The binder covers an exposed strand near the N-terminus of a Brassicaceae RING-type E3 ubiquitin transferase, along with the adjoining sheet and parts of the nearby helices. The structures and effects described here all come from computational prediction, not measurement.

Target sequence: MNTLQVIYHVKGRNLSPSEGLTNSVLIIVDTRSVEIIENPTTRQRTLTGRSTPTTRSFPIIFCFRSVSHDHIHSLLHNQLSTSHRWLCVDLASEISTAATMLGFGRNGIHLTIVVKITYETVVVMSNDEGLSKRAALLRMVLLGKIGREELKSLKMETEPCSICLENLSGSKPGSCATRMTCSHVFHDLCLLEWLKRKNTCPLCRTVLYDP

Starting minibinder, 71 residues: MIPLTSISSSVIRRALRALREVKGLEGVDADDVLRIKIDGNELEVILPRPDDPLNPRVVVVPYDPNEPDDD

In silico complex, binder last:
Amino acid sequence: MNTLQVIYHVKGRNLSPSEGLTNSVLIIVDTRSVEIIENPTTRQRTLTGRSTPTTRSFPIIFCFRSVSHDHIHSLLHNQLSTSHRWLCVDLASEISTAATMLGFGRNGIHLTIVVKITYETVVVMSNDEGLSKRAALLRMVLLGKIGREELKSLKMETEPCSICLENLSGSKPGSCATRMTCSHVFHDLCLLEWLKRKNTCPLCRTVLYDP
Amino acid sequence: MIPLTSISSSVIRRALRALREVKGLEGVDADDVLRIKIDGNELEVILPRPDDPLNPRVVVVPYDPNEPDDD
Repeated sequence: MNTLQVIYHVKGRNLSPSEGLTNSVLIIVDTRSVEIIENPTTRQRTLTGRSTPTTRSFPIIFCFRSVSHDHIHSLLHNQLSTSHRWLCVDLASEISTAATMLGFGRNGIHLTIVVKITYETVVVMSNDEGLSKRAALLRMVLLGKIGREELKSLKMETEPCSICLENLSGSKPGSCATRMTCSHVFHDLCLLEWLKRKNTCPLCRTVLYDP
Repeated sequence: MIPLTSISSSVIRRALRALREVKGLEGVDADDVLRIKIDGNELEVILPRPDDPLNPRVVVVPYDPNEPDDD
């Protein structure tokens, strides 16, 4: 189950007369994925893992001539990648509102908008058997997730996962690296499958959870 | 179709304003906000906990959905 949250953070300022009369906006889109565990009885959702590393888009910069929603929307449609065009309506409103609040038409305006997109994968805890066990395994794996930047800093980007023997640095969805409390690193899916059968680290045999 | 929740800059500004009235949260920045849930007349704001990043701090602040954005 996937859900999506988008947060708009807008900063703006008026230009001084010496800086000119241009109205411009800088837009950055930061994207991350998180996994959320939902208790099916209480419907309580817990953000229990580190997200994937935030991916920042190349900045989009353009000038605008009016606070008209249609004018700004057309500019946005031309500038945003196909994967981000669904943001046009909200961004046009944010730009128009921010420019109006700054007194559009007096001096130039610079706006900066950071759009924070969070893709949420909701995992509902099963209640047949091992509901607590499944939730504990998911939490353990989510807690240990590390991104490519952290994997590089650990000098493990070419290290094979000892479970599947493929490189830890894979970019395929569902092949993220996870680090256990014992500091050993595996692919998240490989480790989940291992932990269904064994409660110990594949490499050092440290007990990771009680059966 | 993926269900979508959009959090406008107005909601972020209100959340940050409300957080400034909470002791210990006066310096929270928009970049610190991990998630916001709107729940009637409350905002559930999720913030990082640096000494225990796996258990983010949940702060509930009042929210008036009928409040004008400019005031």

The binder's first strand pairs with target Leu4, Val6 and Tyr8 through backbone hydrogen bonds. Below, target residues are always labelled as such, and all others belong to the binder. Each variant is built on and compared with the reference, meaning the best design so far, and its substitutions carry forward only if it improves on that design.

With Ile2→Pro, the binder likely ranks above the reference. In the N-terminal loop, isoleucine lies against target Thr3 and Leu4, whereas proline meets target Asn2 and Thr3. Met1 also settles onto target Leu4 and Trp86, perhaps because the rigid proline helps orient the tail. This becomes the reference.

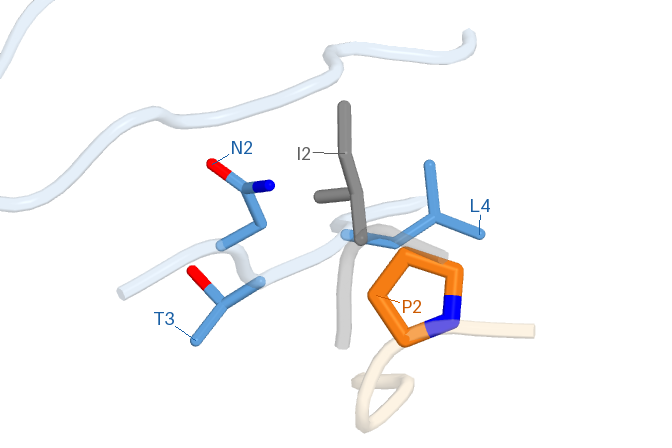
Ile2→Pro beside target Asn2, Thr3 and Leu4, with the old side chain gray, the new one orange and target residues blue. These views use one predicted model apiece and draw its polar contacts as dashes; only those that persist from model to model count as bonds in the text.

Against the target, the Thr5→Phe/Asp52→Thr variant is predicted to perform far worse than the reference, and it has no reliable bound model. Thr5 pairs through its backbone with target Leu4 and Val6, while the loop residue Asp52 has no consistent partner. A bulky ring may disturb the paired strand, though either substitution could be responsible.

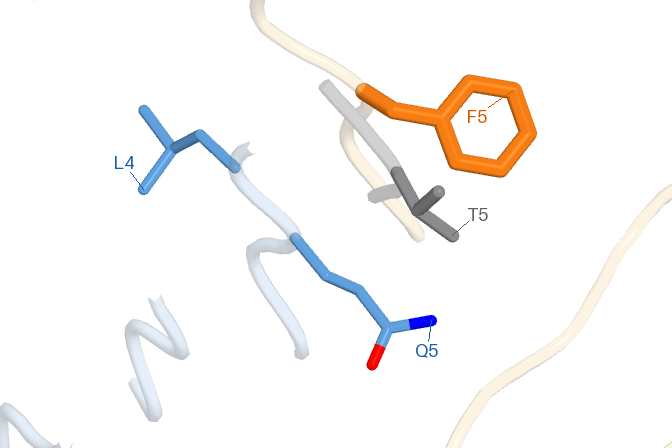
Thr5→Phe with target Leu4 and Gln5.

Ile12→Leu/Asp31→Tyr is predicted to strongly favor binding. In the first helix, leucine keeps the contact with target Ile7 and adds target His9. In the loop, tyrosine retains the backbone hydrogen bond to target Lys116, rests against target Asp30, Val114 and Lys116, and hydrogen-bonds to that aspartate. Broader packing or the removal of a negative charge near target Asp30 may help. Both substitutions carry forward.

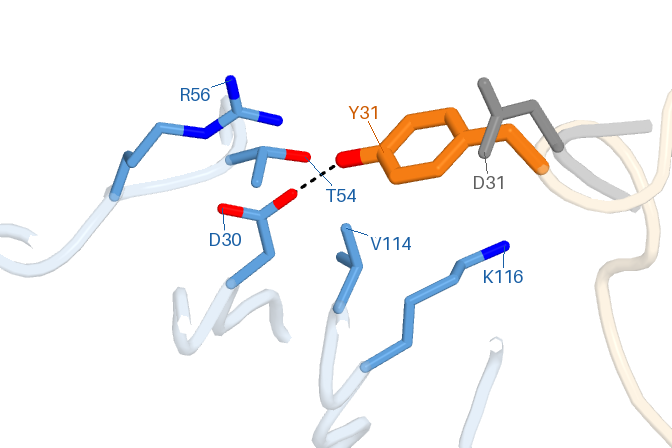
Asp31→Tyr among target Asp30, Val114 and Lys116.

With Thr5→His/Leu12→Phe, the binder likely ranks below the reference. Histidine preserves the strand pairing and phenylalanine still touches target Ile7 and His9, but Tyr31 loses its hold on target Asp30. The larger side chains may subtly alter how the binder sits.

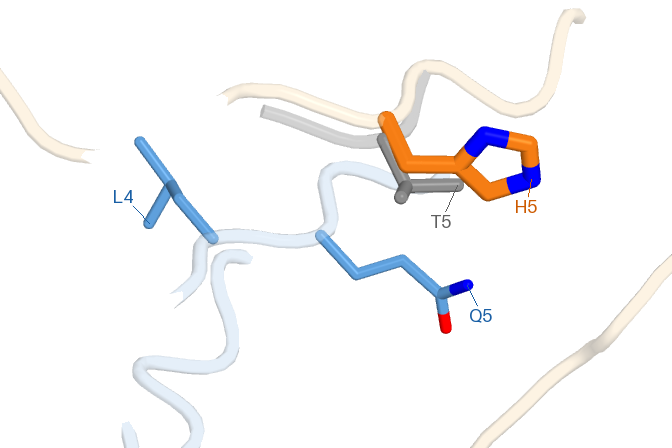
Thr5→His near target Leu4 and Gln5, with the old binder superposed on the new pose.

The Arg13→Val/Leu54→Gln variant is expected to perform far worse than the reference, with no dependable placement on the target. Arg13, in the first helix, only grazes target Met101, but Leu54 reaches from a loop to target Thr48, Leu138, Arg139 and Leu142. Polar glutamine may suit that leucine-rich patch poorly, and valine could also weaken the helix.

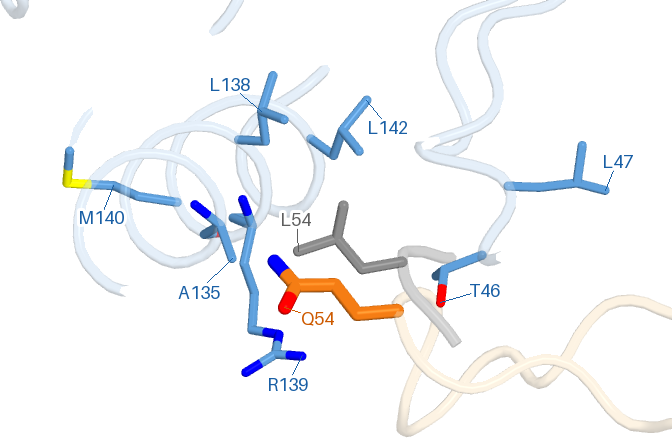
Leu54→Gln overlaid on the earlier pose, near target Leu138, Arg139 and Leu142.

Ile36→Thr, in the second strand, strongly disfavors predicted binding and leaves the bound arrangement uncertain. Ile36 hydrogen-bonds to target Gln5 through its backbone, which threonine could also do, so that contact does not explain the result. The larger, nonpolar side chain may help hold the strand in place.

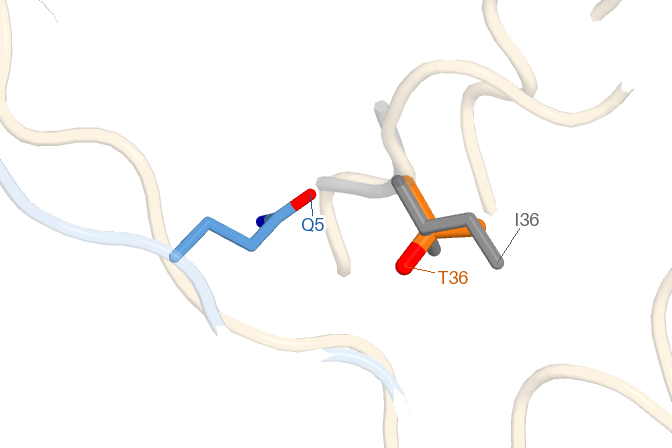
Ile36→Thr overlaid on the earlier pose, beside target Gln5.

With Asp51→Leu, the binder likely ranks alongside the reference. Neither residue makes a lasting target contact from this loop position, which fits the indifference to losing a charge. Asp51 stays.

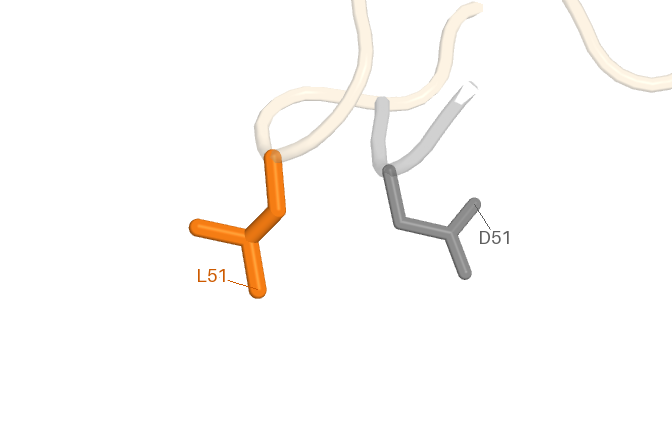
Asp51→Leu, with no target residue close enough to draw.

Against the target, Arg13→Phe/Arg35→Gln is predicted to perform far worse than the reference. Phenylalanine loses the faint contact with target Met101. On the second strand, glutamine removes a like-charge approach to target Arg45 but trades the salt bridge with target Glu120 for a hydrogen bond. The binder shifts, and Tyr31 no longer rests on target Asp30. Losing the charge pair may contribute.

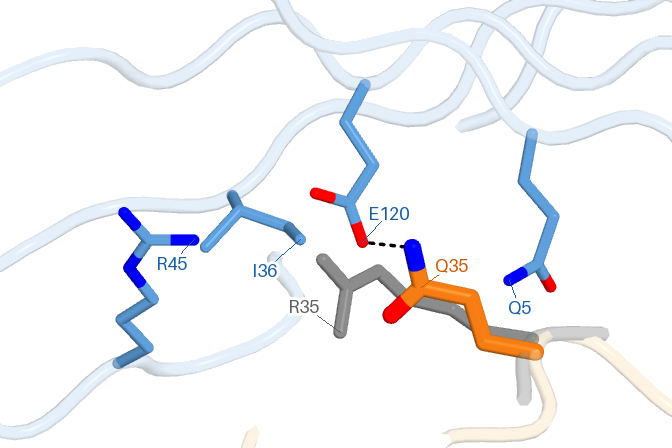
Arg35→Gln with target Ile36, Arg45 and Glu120.

Val33→Arg/Arg35→Tyr is computed to strongly disfavor binding, and no trustworthy complex emerges. The loop backbone at Val33 hydrogen-bonds to target Lys116, so arginine might bring like charges together. Tyrosine, meanwhile, cannot reproduce the salt bridge from Arg35 to target Glu120.

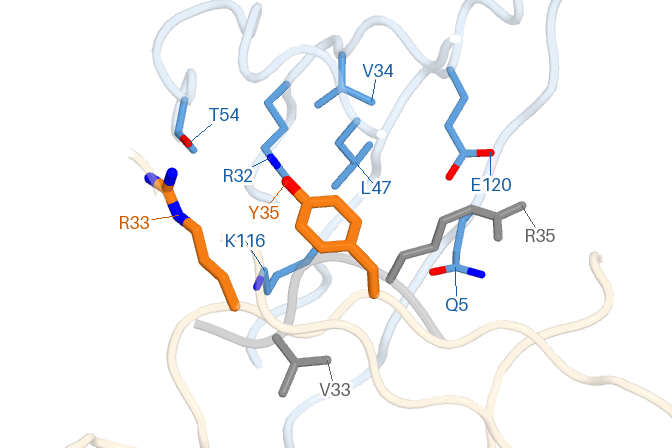
Val33→Arg/Arg35→Tyr overlaid on the earlier pose, near target Arg32, Lys116 and Glu120.

With Ser9→Arg, the binder likely ranks far below the reference and cannot be placed with confidence. Ser9, in the first helix, pairs its backbone with target Tyr8, touches target Val10 and hydrogen-bonds to target Glu94. Although arginine complements glutamate in charge, it is probably too large for this close approach.

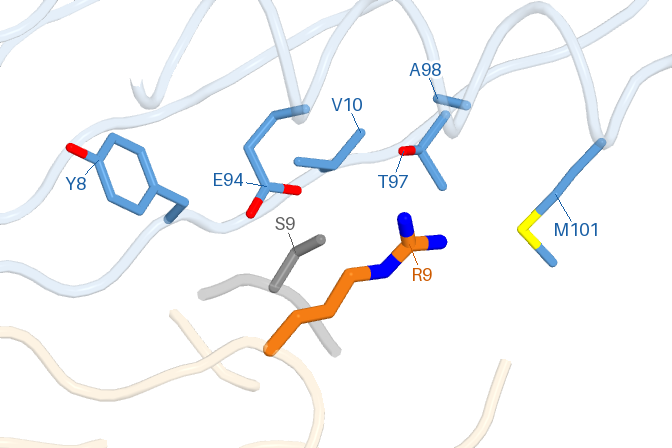
Ser9→Arg among target Tyr8, Val10 and Glu94.

The Leu34→Tyr/Arg35→Gln variant is expected to perform worse than the reference. On the second strand, Leu34 contacts target Leu47 and makes a backbone hydrogen bond to target Arg32, whereas tyrosine simply leans on that arginine. Gln35 again offers target Glu120 a hydrogen bond in place of a salt bridge. New contacts between Leu54 and target Leu47 apparently fail to compensate.

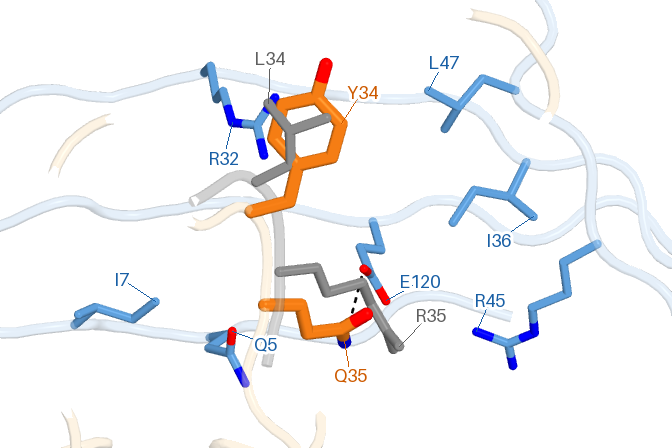
Leu34→Tyr/Arg35→Gln with target Arg32, Leu47 and Glu120.

Leu4→Met/Tyr31→Gln has a roughly neutral influence on predicted binding and is not kept. In the first strand, methionine covers target Leu4, Val6 and Trp86 as leucine does. Glutamine gives up the tyrosine's contacts and only brushes target Lys116. Unless methionine offsets a loss, those contacts matter less than they appear to.

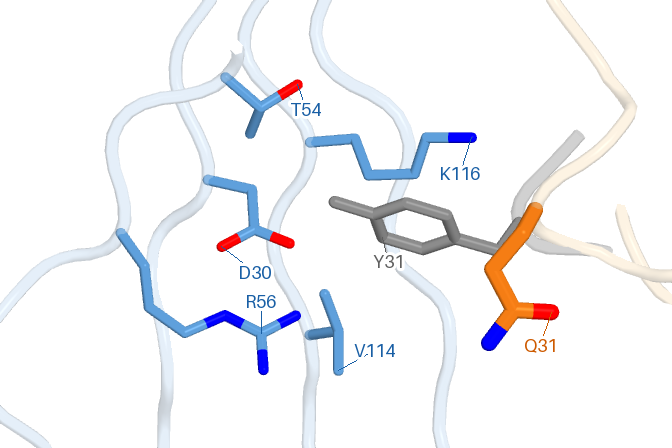
Tyr31→Gln near target Asp30, Val114 and Lys116.

With Asp32→Asn/Ile46→Ser, the binder likely ranks above the reference. Loop position 32 remains at the fringe of target Lys116, while serine in the third strand largely gives up isoleucine's contact with target Leu47. Arg35 now lies against target Ile36 instead of target Glu120, keeping its salt bridge. These contacts do not readily explain the gain. Both substitutions carry forward.

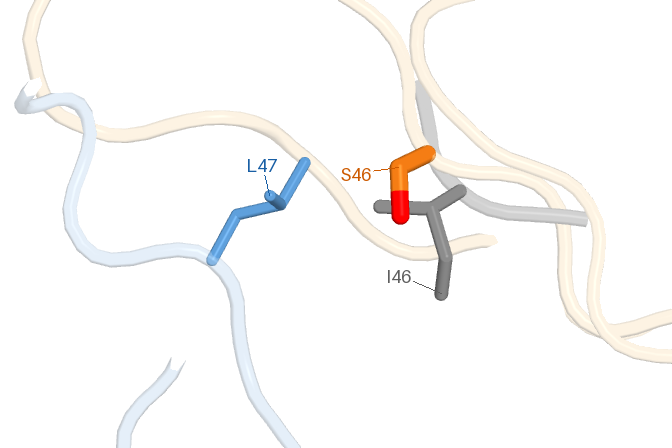
Ile46→Ser beside target Leu47.

Against the target, Tyr31→Val/Arg35→Tyr is predicted to perform far worse than the reference, with no reliable binding mode. Valine lacks the reach and hydroxyl that Tyr31 offers target Asp30, and Tyr35 lacks the charge to pair with target Glu120. Since Gln31 is tolerated in another variant, suspicion leans toward position 35, though neither change is isolated.

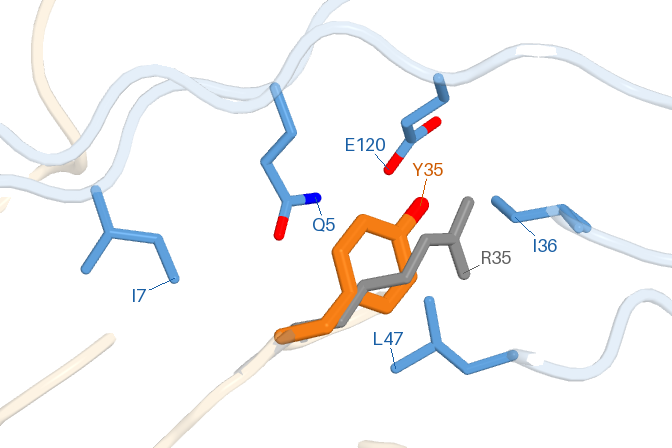
Arg35→Tyr overlaid on the earlier pose, near target Ile36, Leu47 and Glu120.

Pro2→Gln/Pro56→His is modelled as strongly disfavoring binding. Gln2 keeps target Asn2 but loses target Thr3, and His56 keeps target Leu47 but loses target Gly49. Met1 also leaves target Leu4 and Trp86, undoing contacts that arrive with Pro2. Both loops may benefit from proline's stiffness.

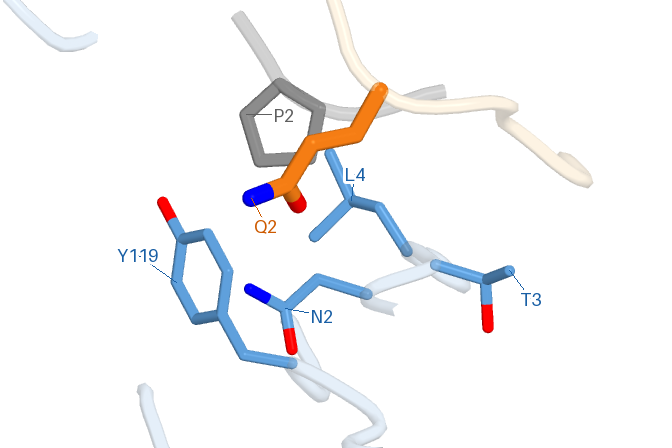
Pro2→Gln with target Asn2, Thr3 and Leu4.

With Tyr31→Pro/Leu54→Asp, the binder likely ranks far below the reference, and its position on the target becomes uncertain. Proline may distort the loop backbone that hydrogen-bonds to target Lys116. Aspartate would put a charge where Leu54 meets target Leu142 and Leu143, and burying a charge is generally costly.

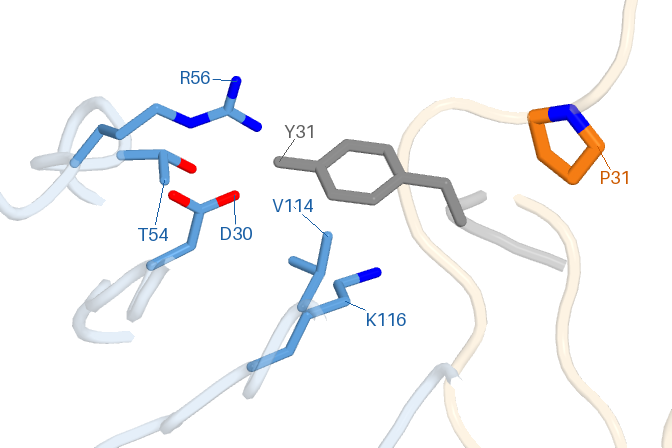
Tyr31→Pro overlaid on the earlier pose, near target Asp30, Val114 and Lys116.

The Leu34→Phe variant is expected to perform far worse than the reference and yields no convincing complex. Leucine fits against target Leu47 while its backbone bonds to target Arg32. A rigid ring may prevent that arrangement, consistent with Tyr34 losing both interactions.

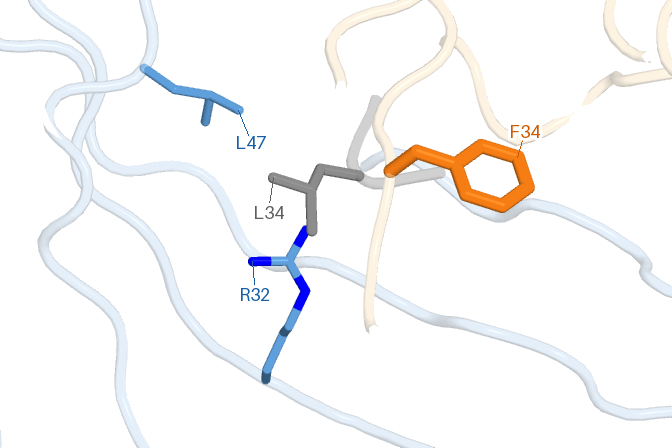
Leu34→Phe overlaid on the earlier pose, beside target Arg32 and Leu47.

The best design overall carries Ile2→Pro/Ile12→Leu/Asp31→Tyr/Asp32→Asn/Ile46→Ser. It is predicted to rank far above the start, with a confidently modelled interface.

Final sequence: MPPLTSISSSVLRRALRALREVKGLEGVDAYNVLRIKIDGNELEVSLPRPDDPLNPRVVVVPYDPNEPDDD

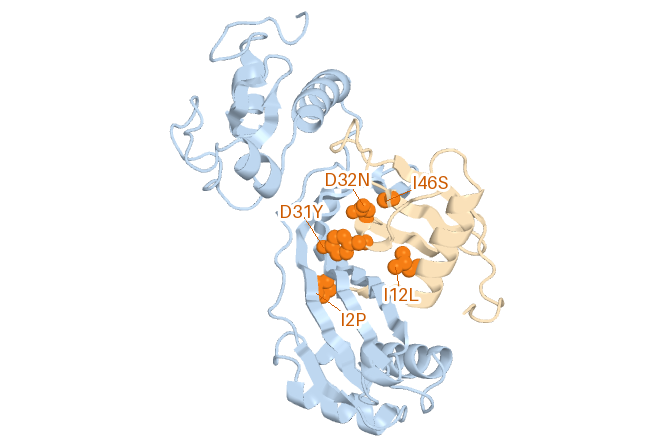
The final complex, with the target pale blue, the binder pale orange and side chains that differ from the start as orange spheres.

The predictions favor a binder whose residues 3 to 7 pair with the target's exposed strand, with proline at position 2, leucine or methionine at 4, and threonine at 5. They favor a small hydrogen-bonding serine at 9, facing target Glu94. On the second strand, they prefer aliphatic Leu34 and Ile36 flanking Arg35, which pairs with target Glu120, although Arg35 is never changed alone. Leu54 supplies a nonpolar contact with the target's helical leucines. Leu12 with Tyr31, and Asn32 with Ser46, are favored as pairs, though Tyr31 appears replaceable by glutamine.

The clearest things to avoid are arginine at 9, phenylalanine at 34 and threonine at 36. Paired substitutions also argue, less directly, against rings at 5, polar residues at 54, and replacing Arg35 or the prolines at 2 and 56.